Side-chain changes in an antibody Fv modelled against an Aeribacillus CBS domain-containing protein

The target was a CBS domain-containing protein from Aeribacillus, with the sequence: MKKVKEIMSTNCIFCTPLENVFEAAVKMKESNADAVLIVENDQLAGIITDRDLVTKGIAEKRPGSTKITDVMNGDVVTITPDASAEDAAEMLAAHHIHHLPVVEDGKVVGIITERCFT

The starting antibody Fv, numbered sequentially along its heavy (H:) and light (L:) chains, was: VH: EVQLVQSGAEVKKPGASVKVSCKASGYTDTSPIDHWVRQAPGQGLEWIGGIVVRFSIPKYRQKFQGRVTMTADTSTSTVYMELSSLRSEDTAVYYCARQIYPKGRKSPSRYLDVWGQGTLVTVSS VL: DVQVTQSPSSLSASVGDRVTITCRSSQSLLDKHGINYLSWYLHKPGKAPQLLIYEASNRASGVPDRFSGSGSGTDFTLTISSLQPEDFATYYCMQGLSRPFTFGQGTKVEIK

A model of the two together, with the target as the first chain:
């Protein structure tokens, strides 16, 4: 059985809480990424997806200067690198999410997405 | 509500394979995990394995590893369990069961909420 | 693997009796969010198992008030406060802390 650390992506894209929605969107565009992790003092503070930018940003008529913390999901479900791949799949399914940050000792070490299971 | 309907009883010889189906009917817009549990005559309930349907990722109890294959067909809302190299001790009623996840929970819901009617598999020479 | 053991393996009781079945786990089933991954099932011959209690103490939908679950960590109890004629069955606990999920050996409740 594979562990999360064996299938996760380590190419994570980050913002700080001091950045805005425009800066998050630019990082997504430049990295061809669909999610950005918000980190403060090396601790995971939240996640924002391209869908969040559409539904919570543009659809709410919010400008690009909107604080990233006003749009992000701050109640982030995470998994450890030593968990099984089956546990990660269960968590993605159970929480109806597509991005599952991998955290060890409070620090982001990777991210699980649907691609990790192909 | 959701109902699980299984395929009919099977009679097999030792060494054969059996494939049992479990079709979900009723409304279901969750990403379920479906499980297989059996009961041999005079025995208790035994978990065989489960499958995360969204990703088609199975997990099997070790004693069945190499003999069992679980698959899902989301287009027909059906999961399958195939057990090969059948032995007389595989004679049992086989149940599918569904682990259903309410939205918004931080801890997973790890109990078997909905059960199929059972499929008797008889292995005799 | 996490193992669960039920006691007793069988019992005889009369309608109206209070029945207590215990389940002991080889490991704590309590997670960091306060959830106990222990469930109880009722199984009658010729019928599918039925969920009675989930997460140690929550009654499933449609389950009569006479059924209650208690306990935490490694020790759990199913109580039937006043046994009814339809309660003659075999009862199973199951741990869901980790795969493989495992059942207790069962407790057969028979009419005296």
């Amino acid at each position: 059985m594979k562990k999360v650390k064996e299938i996760m992506s380590t190419n994570c894209i980050f913002c700080t809480p001091l950045e805005n929605v425009f800066e998050a969107a630019v990082k997504m565009k430049e990295s061809n990424a669909d999610a950005v992790l918000i980190v403060e003092n090396d601790q995971l503070a939240g996640i924002i997806t391209d869908r969040d930018l559409v539904t919570k940003g543009i659809a709410e008529k919010r400008p690009g200067s909107t604080k990233i913390t006003d749009v992000m999901n701050g109640d982030v479900v995470t998994i450890t690198p030593d968990a099984s791949a089956e546990d990660a799949a269960e968590m993605l399914a159970a929480h109806h999410i597509h991005h599952l940050p991998v955290v060890e000792d409070g620090k982001v070490v990777g991210i699980i997405t649907e691609r990790c299971f192909t | 509500e959701v109902q699980l309907v299984q395929s009919g009883a099977e009679v097999k010889k030792p060494g054969a394979s059996v494939k049992v189906s479990c079709k979900a009917s009723g409304y279901t817009d969750t990403s379920p995990i479906d499980h297989w549990v059996r009961q041999a005559p005079g025995q208790g309930l035994e978990w065989i394995g489960g499958i995360v349907v969204r990703f088609s990722i199975p997990k099997y109890r070790q004693k069945f590893q190499g003999r069992v294959t679980m698959t899902a067909d989301t287009s027909t809302s059906t999961v399958y369990m195939e057990l090969s190299s059948l032995r007389s001790e595989d004679t049992a009623v086989y149940y599918c069961a569904r682990q259903i996840y309410p939205k918004g929970r931080k801890s997973p819901s790890r109990y078997l909420d909905v059960w199929g009617q059972g499929t008797l598999v008889t292995v005799s020479s | 693997d996490v193992q669960v053991t039920q006691s007793p393996s069988s019992l005889s009781a009369s309608v109206g009796d209070r029945v207590t079945i215990t389940c002991r786990s080889s490991q704590s089933l309590l997670d960091k969010h306060g959830i106990n991954y222990l469930s109880w099932y009722l199984h009658k011959p010729g019928k599918a198992p039925q969920l009675l209690i989930y997460e140690a103490s929550n009654r499933a939908s449609g389950v009569p008030d006479r059924f209650s679950g208690s306990g935490s960590g490694t020790d759990f109890t199913l109580t039937i406060s006043s046994l009814q004629p339809e309660d003659f069955a075999t009862y199973y606990c199951m741990q869901g802390l980790s795969r493989p999920f495992t059942f207790g050996q069962g407790t057969k409740v028979e009419i005296k």

Every structure and every effect on binding reported here was predicted by computation, and none was measured.

1. The first step introduced H:p.Tyr101Phe in CDR-H3, a change predicted to be strongly beneficial relative to the starting design. H:Tyr101 had hydrogen-bonded to Glu90 of the target (whose residues carry no prefix) and rested against Ala94. Without the hydroxyl, H:Phe101 lay against Glu90, Ala93 and Ala94, and its backbone formed a hydrogen bond to His96. H:Pro108 also came into contact with Ala94. A plausible reading is that this alanine-rich stretch of helix suited a purely nonpolar ring, and that releasing the bond to Glu90 let the loop settle closer to His96. The variant became the running best.

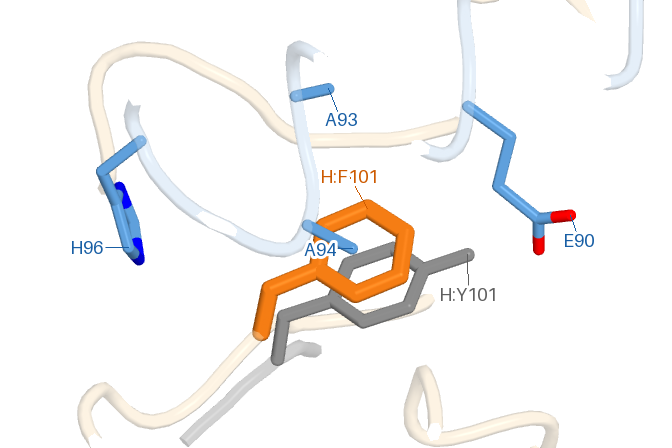
H:p.Tyr101Phe is shown with the old side chain in gray, the new one in orange and target residues Glu90, Ala93, Ala94 and His96 in blue. Dashes in these pictures mark polar contacts in a single prediction; the discussion ignores those that don't recur across predictions.

2. With H:p.Ile57Val in CDR-H2, the design outperformed the running best in silico. H:Ile57 had touched target Glu86 and Phe117. Valine, although one carbon smaller, kept both partners and added Ala89. Both side chains are hydrophobic and branched at the beta carbon, so the gain probably reflected fit, with the shorter residue sitting more closely against the helix. The change was carried forward alongside H:Phe101.

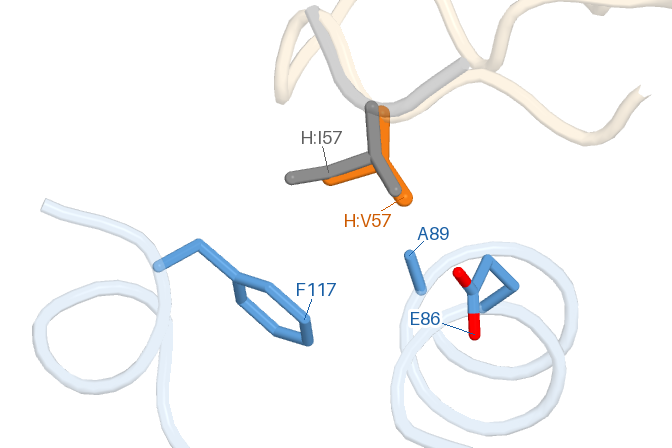
H:p.Ile57Val is shown beside target Glu86, Ala89 and Phe117.

3. The change H:p.Gln99Leu, at the base of CDR-H3, was computed to be highly unfavorable. In the running best H:Gln99 only grazed target Glu90, and leucine made no consistent contact with the target. Further along the loop, H:Pro108 lost its contact with Ala94. So little direct contact hardly accounted for so large an effect, and glutamine may instead have helped to shape the loop. It was retained.

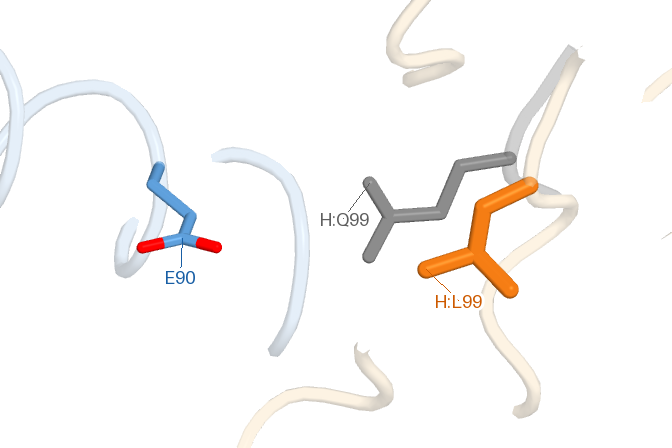
H:p.Gln99Leu is shown with target Glu90.

4. This step paired H:p.Val52Tyr with H:p.Phe55Met, both in CDR-H2, and the variant underperformed by a wide margin in silico. H:Tyr52 met target Ala89 and Glu90, as valine had. H:Met55 kept the contacts of phenylalanine with Ala89, Leu92 and Phe117 but no longer reached Glu114, against which H:Arg54 now packed. H:Ile33 lost Glu90, while H:Pro108 shifted from Ala94 to Glu90. These movements suggested that added bulk at one position, the loss of a rigid ring at the other, or both had disturbed the neighboring residues. Neither change was kept.

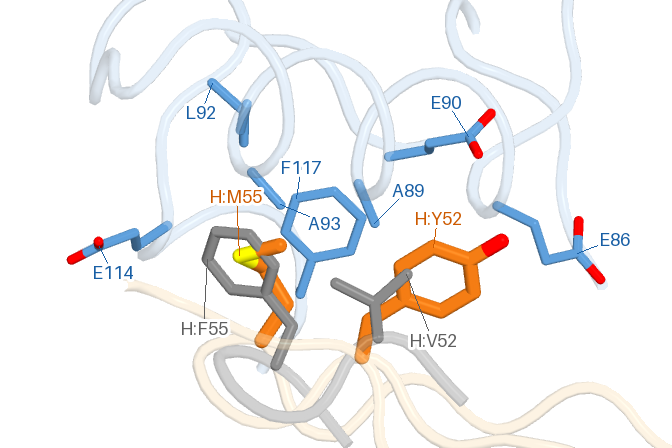
H:p.Val52Tyr and H:p.Phe55Met are shown among target residues including Ala89, Glu90, Leu92, Glu114 and Phe117.

5. The predicted effect of H:p.Lys59Tyr, in CDR-H2, was neutral. H:Lys59 had leaned on target Glu86 without forming a salt bridge, and tyrosine did the same. Since an uncharged ring could stand in for lysine, the positive charge appeared to contribute little, despite the acidic neighbor. The running best stayed as it was.

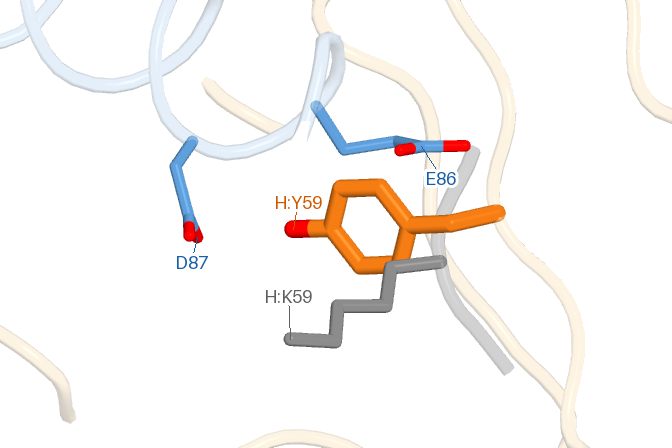
H:p.Lys59Tyr is shown next to target Glu86 and Asp87.

6. Made together, H:p.Phe55Glu in CDR-H2 and L:p.Arg99Asn in CDR-L3 were predicted to be severely deleterious. H:Glu55 remained against target Ala89, Leu92 and Phe117 but lost Glu114. L:Arg99 had formed a salt bridge with Glu90, whereas the shorter, uncharged asparagine found no stable partner. H:Arg54 gained packing against Glu114 and gave up its hydrogen bond to the Leu92 backbone. Placing a carboxylate on a hydrophobic patch beside another acid could have been costly, as could removing the salt bridge, but their shares could not be separated. Both changes were dropped.

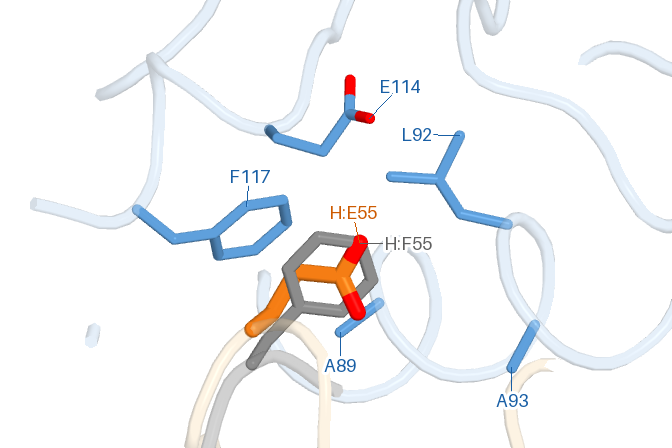
H:p.Phe55Glu is shown with target Ala89, Leu92, Ala93, Glu114 and Phe117.

7. The CDR-H2 combination of H:p.Phe55Asn and H:p.Val57Leu was computed to be unfavorable. H:Asn55 hydrogen-bonded to target Glu114 and still touched Phe117, but it had withdrawn from Ala89 and Leu92. H:Leu57 kept Glu86 and Phe117 and, like the earlier isoleucine, missed Ala89. H:Arg54 gained packing against Leu92 and Ala93, and H:Gln99 bonded to Glu90. The new interactions apparently did not repay the lost nonpolar cover around Ala89, although neither change was tested alone. The running best was unaltered.

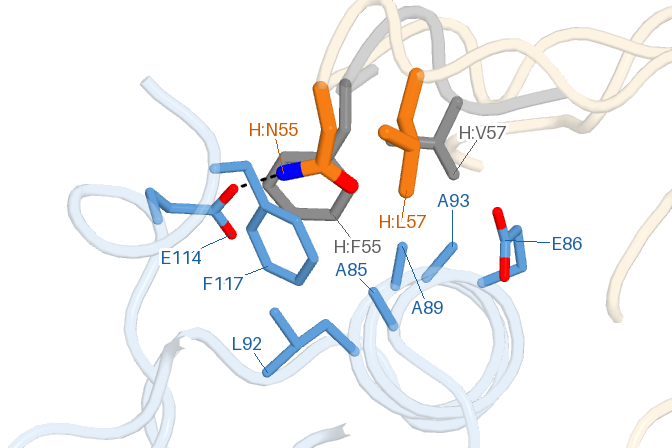
H:p.Phe55Asn and H:p.Val57Leu are shown among target residues including Glu86, Ala89, Leu92, Glu114 and Phe117.

8. Introduced by itself, H:p.Val52Tyr markedly underperformed the running best in silico. Tyrosine preserved the contacts of valine with target Ala89 and Glu90, and it also packed against Glu86 and hydrogen-bonded to its backbone. H:Gln99, H:Phe101 and H:Pro108 all gained interactions with Glu90. However, H:Arg54 lost its bond to the Leu92 backbone, and H:Val57 parted from Glu86 and Ala89. The large ring seemed to act as a wedge, making contacts of its own at the expense of its neighbors. Valine was kept.

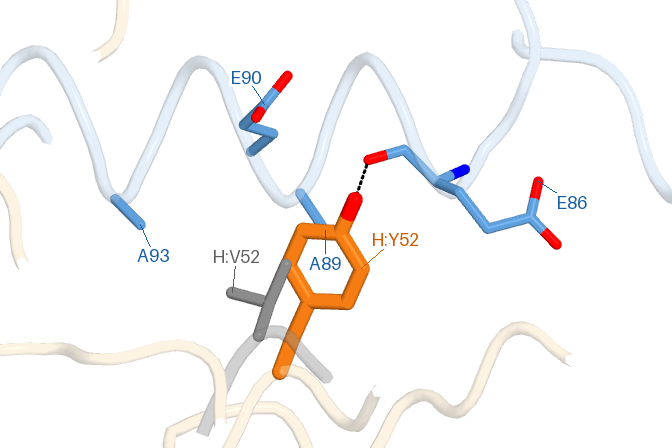
H:p.Val52Tyr is shown against target Glu86, Ala89, Glu90 and Ala93.

9. In CDR-H1, H:p.Asp29Asn was predicted to be neutral. H:Asp29 had made only glancing contact with target His96, and asparagine made none that persisted, while H:Gln99 gained a hydrogen bond to Glu90. The position probably lay too near the edge of the interface for the loss of its charge to matter. The change was not adopted.

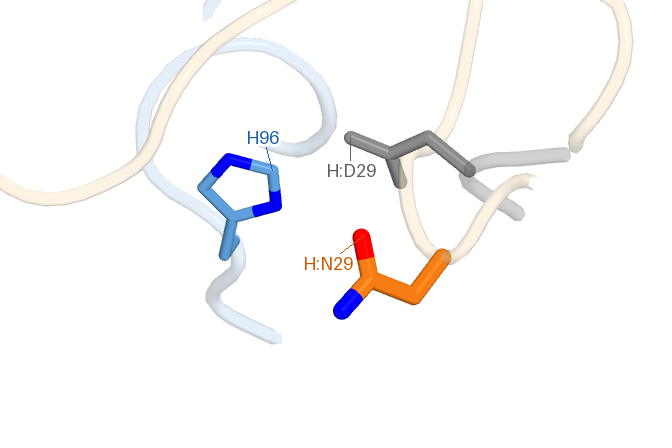
H:p.Asp29Asn is shown with target His96.

10. For H:p.Ser31Val in CDR-H1 combined with H:p.Val52Asn in CDR-H2, the computed effect was unfavorable. H:Ser31 had sat against target Ala93, which valine scarcely reached. H:Asn52 packed against Ala89 and hydrogen-bonded to its backbone, but lost Glu90. Elsewhere H:Val57 lost Ala89, although H:Arg54 gained packing with Leu92, and H:Gln99 and H:Phe101 engaged Glu90. A branched nonpolar residue may have fitted poorly at H:31, or a polar amide at H:52, and the pairing left open which mattered. The variant was set aside.

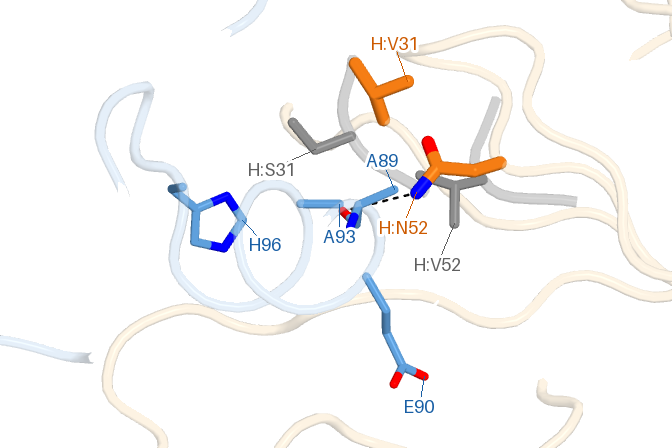
H:p.Ser31Val and H:p.Val52Asn are shown with target Ala89, Glu90, Ala93 and His96.

11. The changes H:p.Ser31Asn in CDR-H1 and H:p.Lys59Leu in CDR-H2 were jointly predicted to be beneficial. Where serine had simply touched target Ala93, H:Asn31 kept that contact, hydrogen-bonded to the Ala93 backbone, and both packed against and hydrogen-bonded to His96. H:Leu59 rested on Glu86 as lysine had. An amide reaches further than a serine hydroxyl and offers separate donor and acceptor groups, which may have suited the place where the target helix gave way to a loop. Leucine could also have contributed, however, and the gain belonged to the pair. Both changes entered the running best.

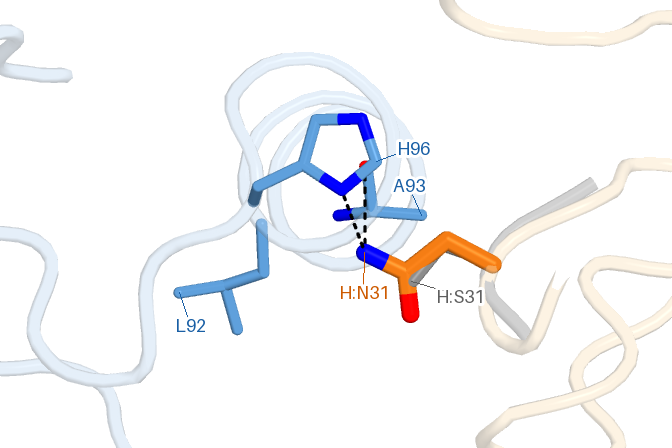
H:p.Ser31Asn is shown beside target Leu92, Ala93 and His96.

12. A variant carrying H:p.Leu59Lys in CDR-H2 and H:p.Gln99Ser in CDR-H3 greatly underperformed the new running best in silico. The restored lysine touched target Glu86 just as leucine had, and neither glutamine nor serine at H:99 held a lasting contact with the target. The differences lay further along CDR-H3, where H:Pro108 exchanged His95 for Glu90, the H:Arg105 backbone bonded to His95, and H:Lys106 formed a salt bridge with Asp75. These contacts did not explain the decline. A role for H:Gln99 in shaping the loop would agree with step 3, but the accompanying change prevented a firm assignment. Neither was carried forward.

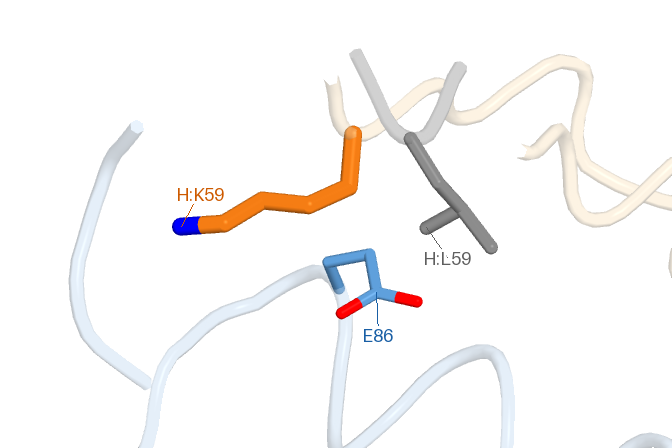
H:p.Leu59Lys is shown with target Glu86.

13. The CDR-H3 change H:p.Phe101Val was predicted to be strongly deleterious. Valine still touched target Ala94, but the backbone hydrogen bond from H:101 to His96 disappeared. New salt bridges from H:Lys106 to Asp75 and from H:Arg110 to Glu90 did not compensate. As tyrosine had also lacked the bond to His96, the position seemed to need both the bulk of a ring and the absence of a hydroxyl to seat the loop. H:Phe101 remained in place.

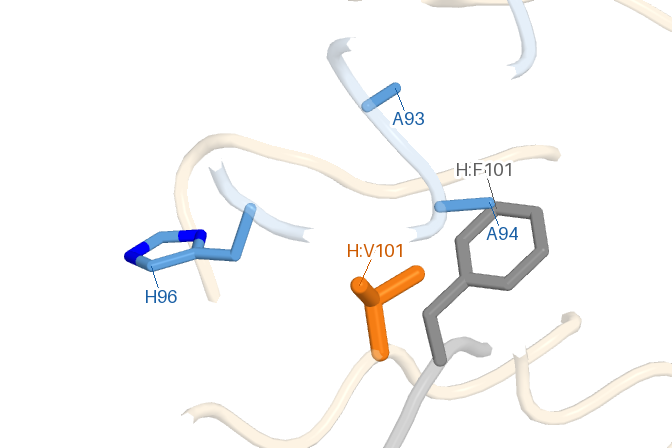
H:p.Phe101Val is shown with target Ala93, Ala94 and His96.

14. This step combined H:p.Ile33His in CDR-H1 with H:p.Arg54Thr in CDR-H2 and was computed to be very unfavorable. H:Arg54 had hydrogen-bonded to target His98 and to the backbones of Leu92 and Ile97, and had formed a salt bridge with Glu114. Threonine preserved none of this. H:His33 kept the contact of isoleucine with Glu90 and added a hydrogen bond to Glu86. H:Asn31 lost its packing against His96 and H:Pro108 left Ala94 and His95, while H:Leu59 reached Met1, and H:Gln99 and H:Phe101 met Glu90. Loss of the arginine network, which a short uncharged residue could not span, was a likely cause, though it was not isolated from the histidine change. Both original residues were retained.

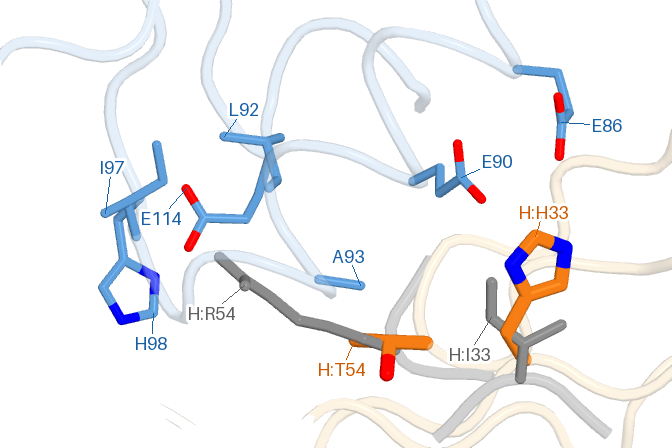
H:p.Ile33His and H:p.Arg54Thr are shown among target residues including Glu86, Glu90, Leu92, Ile97, His98 and Glu114.

15. When H:p.Val52Tyr was applied to the running best that now contained H:Asn31 and H:Leu59, it was predicted to be highly deleterious. Valine had touched only target Ala89 in this background, and tyrosine added Glu90. H:Phe101 gained Glu90 and Ala93, but H:Val57 lost Ala89, and H:Pro108 moved from Ala94 and His95 to Glu90. As in steps 4 and 8, the ring was accompanied by lost contacts at other positions, supporting the inference that the site had room only for a small side chain. The change was discarded.

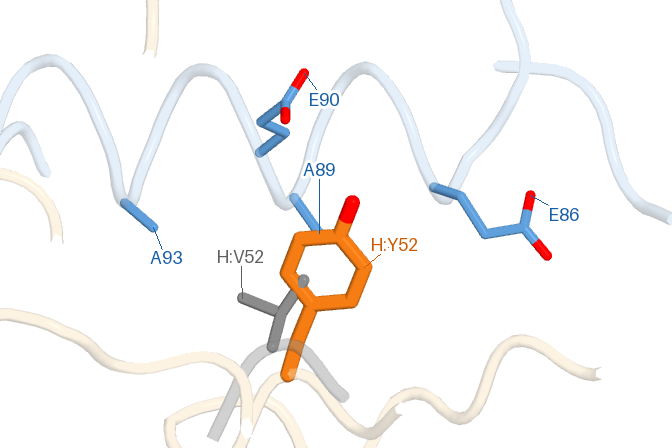
H:p.Val52Tyr is shown with target Glu86, Ala89, Glu90 and Ala93.

16. With H:p.Phe101Ile in CDR-H3 and L:p.Arg99Tyr in CDR-L3, the design underperformed severely in silico. In the running best, H:Phe101 had lain on target Ala94 and bonded through its backbone to His96, and L:Arg99 had formed salt bridges with Asp87 and Glu90. The variant could not be placed reliably on the target, so its contacts could not be described. Removing both the phenyl ring and the positive charge may have been responsible, in keeping with steps 13 and 6. The running best was left unchanged.

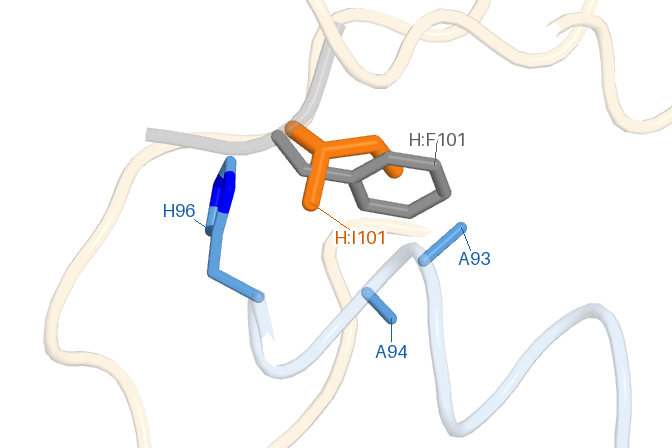
H:p.Phe101Ile is shown with target Ala93, Ala94 and His96.

The best design overall was that of step 11, which carried H:p.Ser31Asn, H:p.Ile57Val, H:p.Lys59Leu and H:p.Tyr101Phe. It far outperformed the starting design in silico, and its interface was predicted with confidence. Its sequence was: VH: EVQLVQSGAEVKKPGASVKVSCKASGYTDTNPIDHWVRQAPGQGLEWIGGIVVRFSVPLYRQKFQGRVTMTADTSTSTVYMELSSLRSEDTAVYYCARQIFPKGRKSPSRYLDVWGQGTLVTVSS VL: DVQVTQSPSSLSASVGDRVTITCRSSQSLLDKHGINYLSWYLHKPGKAPQLLIYEASNRASGVPDRFSGSGSGTDFTLTISSLQPEDFATYYCMQGLSRPFTFGQGTKVEIK

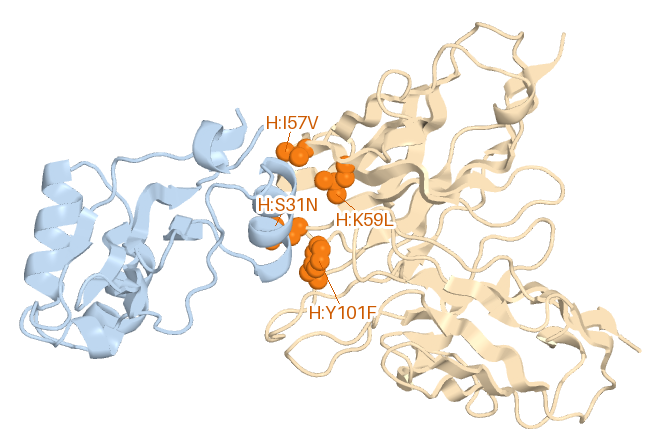
The whole final complex is shown with the target in pale blue, the binder in pale orange and the side chains that differ from the starting design as orange spheres.

Taken together, the predictions favored a binder that covered the helical surface at target Ala89, Leu92, Ala93, Ala94 and Phe117 with closely fitted nonpolar side chains. Single changes gave the clearest evidence: phenylalanine was preferred to tyrosine or valine at H:101, valine to isoleucine at H:57, and valine to tyrosine at H:52. Phenylalanine at H:55 and isoleucine at H:33 completed this surface, although both were only ever replaced alongside another change.

Around that core, the favored design placed polar residues where they could reach specific partners. H:Arg54 linked target Glu114, His98 and nearby backbone, L:Arg99 paired with Asp87 and Glu90, and H:Asn31 bonded to Ala93 and His96, with the support for each coming from paired changes. Glutamine was preferred at H:99 despite having little direct contact. By contrast, H:29 tolerated asparagine, and H:59 accommodated lysine, tyrosine or leucine.

The predictions argued against a bulky ring at H:52, a small aliphatic residue at H:101 and leucine at H:99. Less directly, they also argued against polar or acidic residues at H:55 and against removing either H:Arg54 or L:Arg99. Several variants gained a hydrogen bond or salt bridge and were still computed to be unfavorable, so the predictions favored adding polar contacts only where the existing fit was preserved.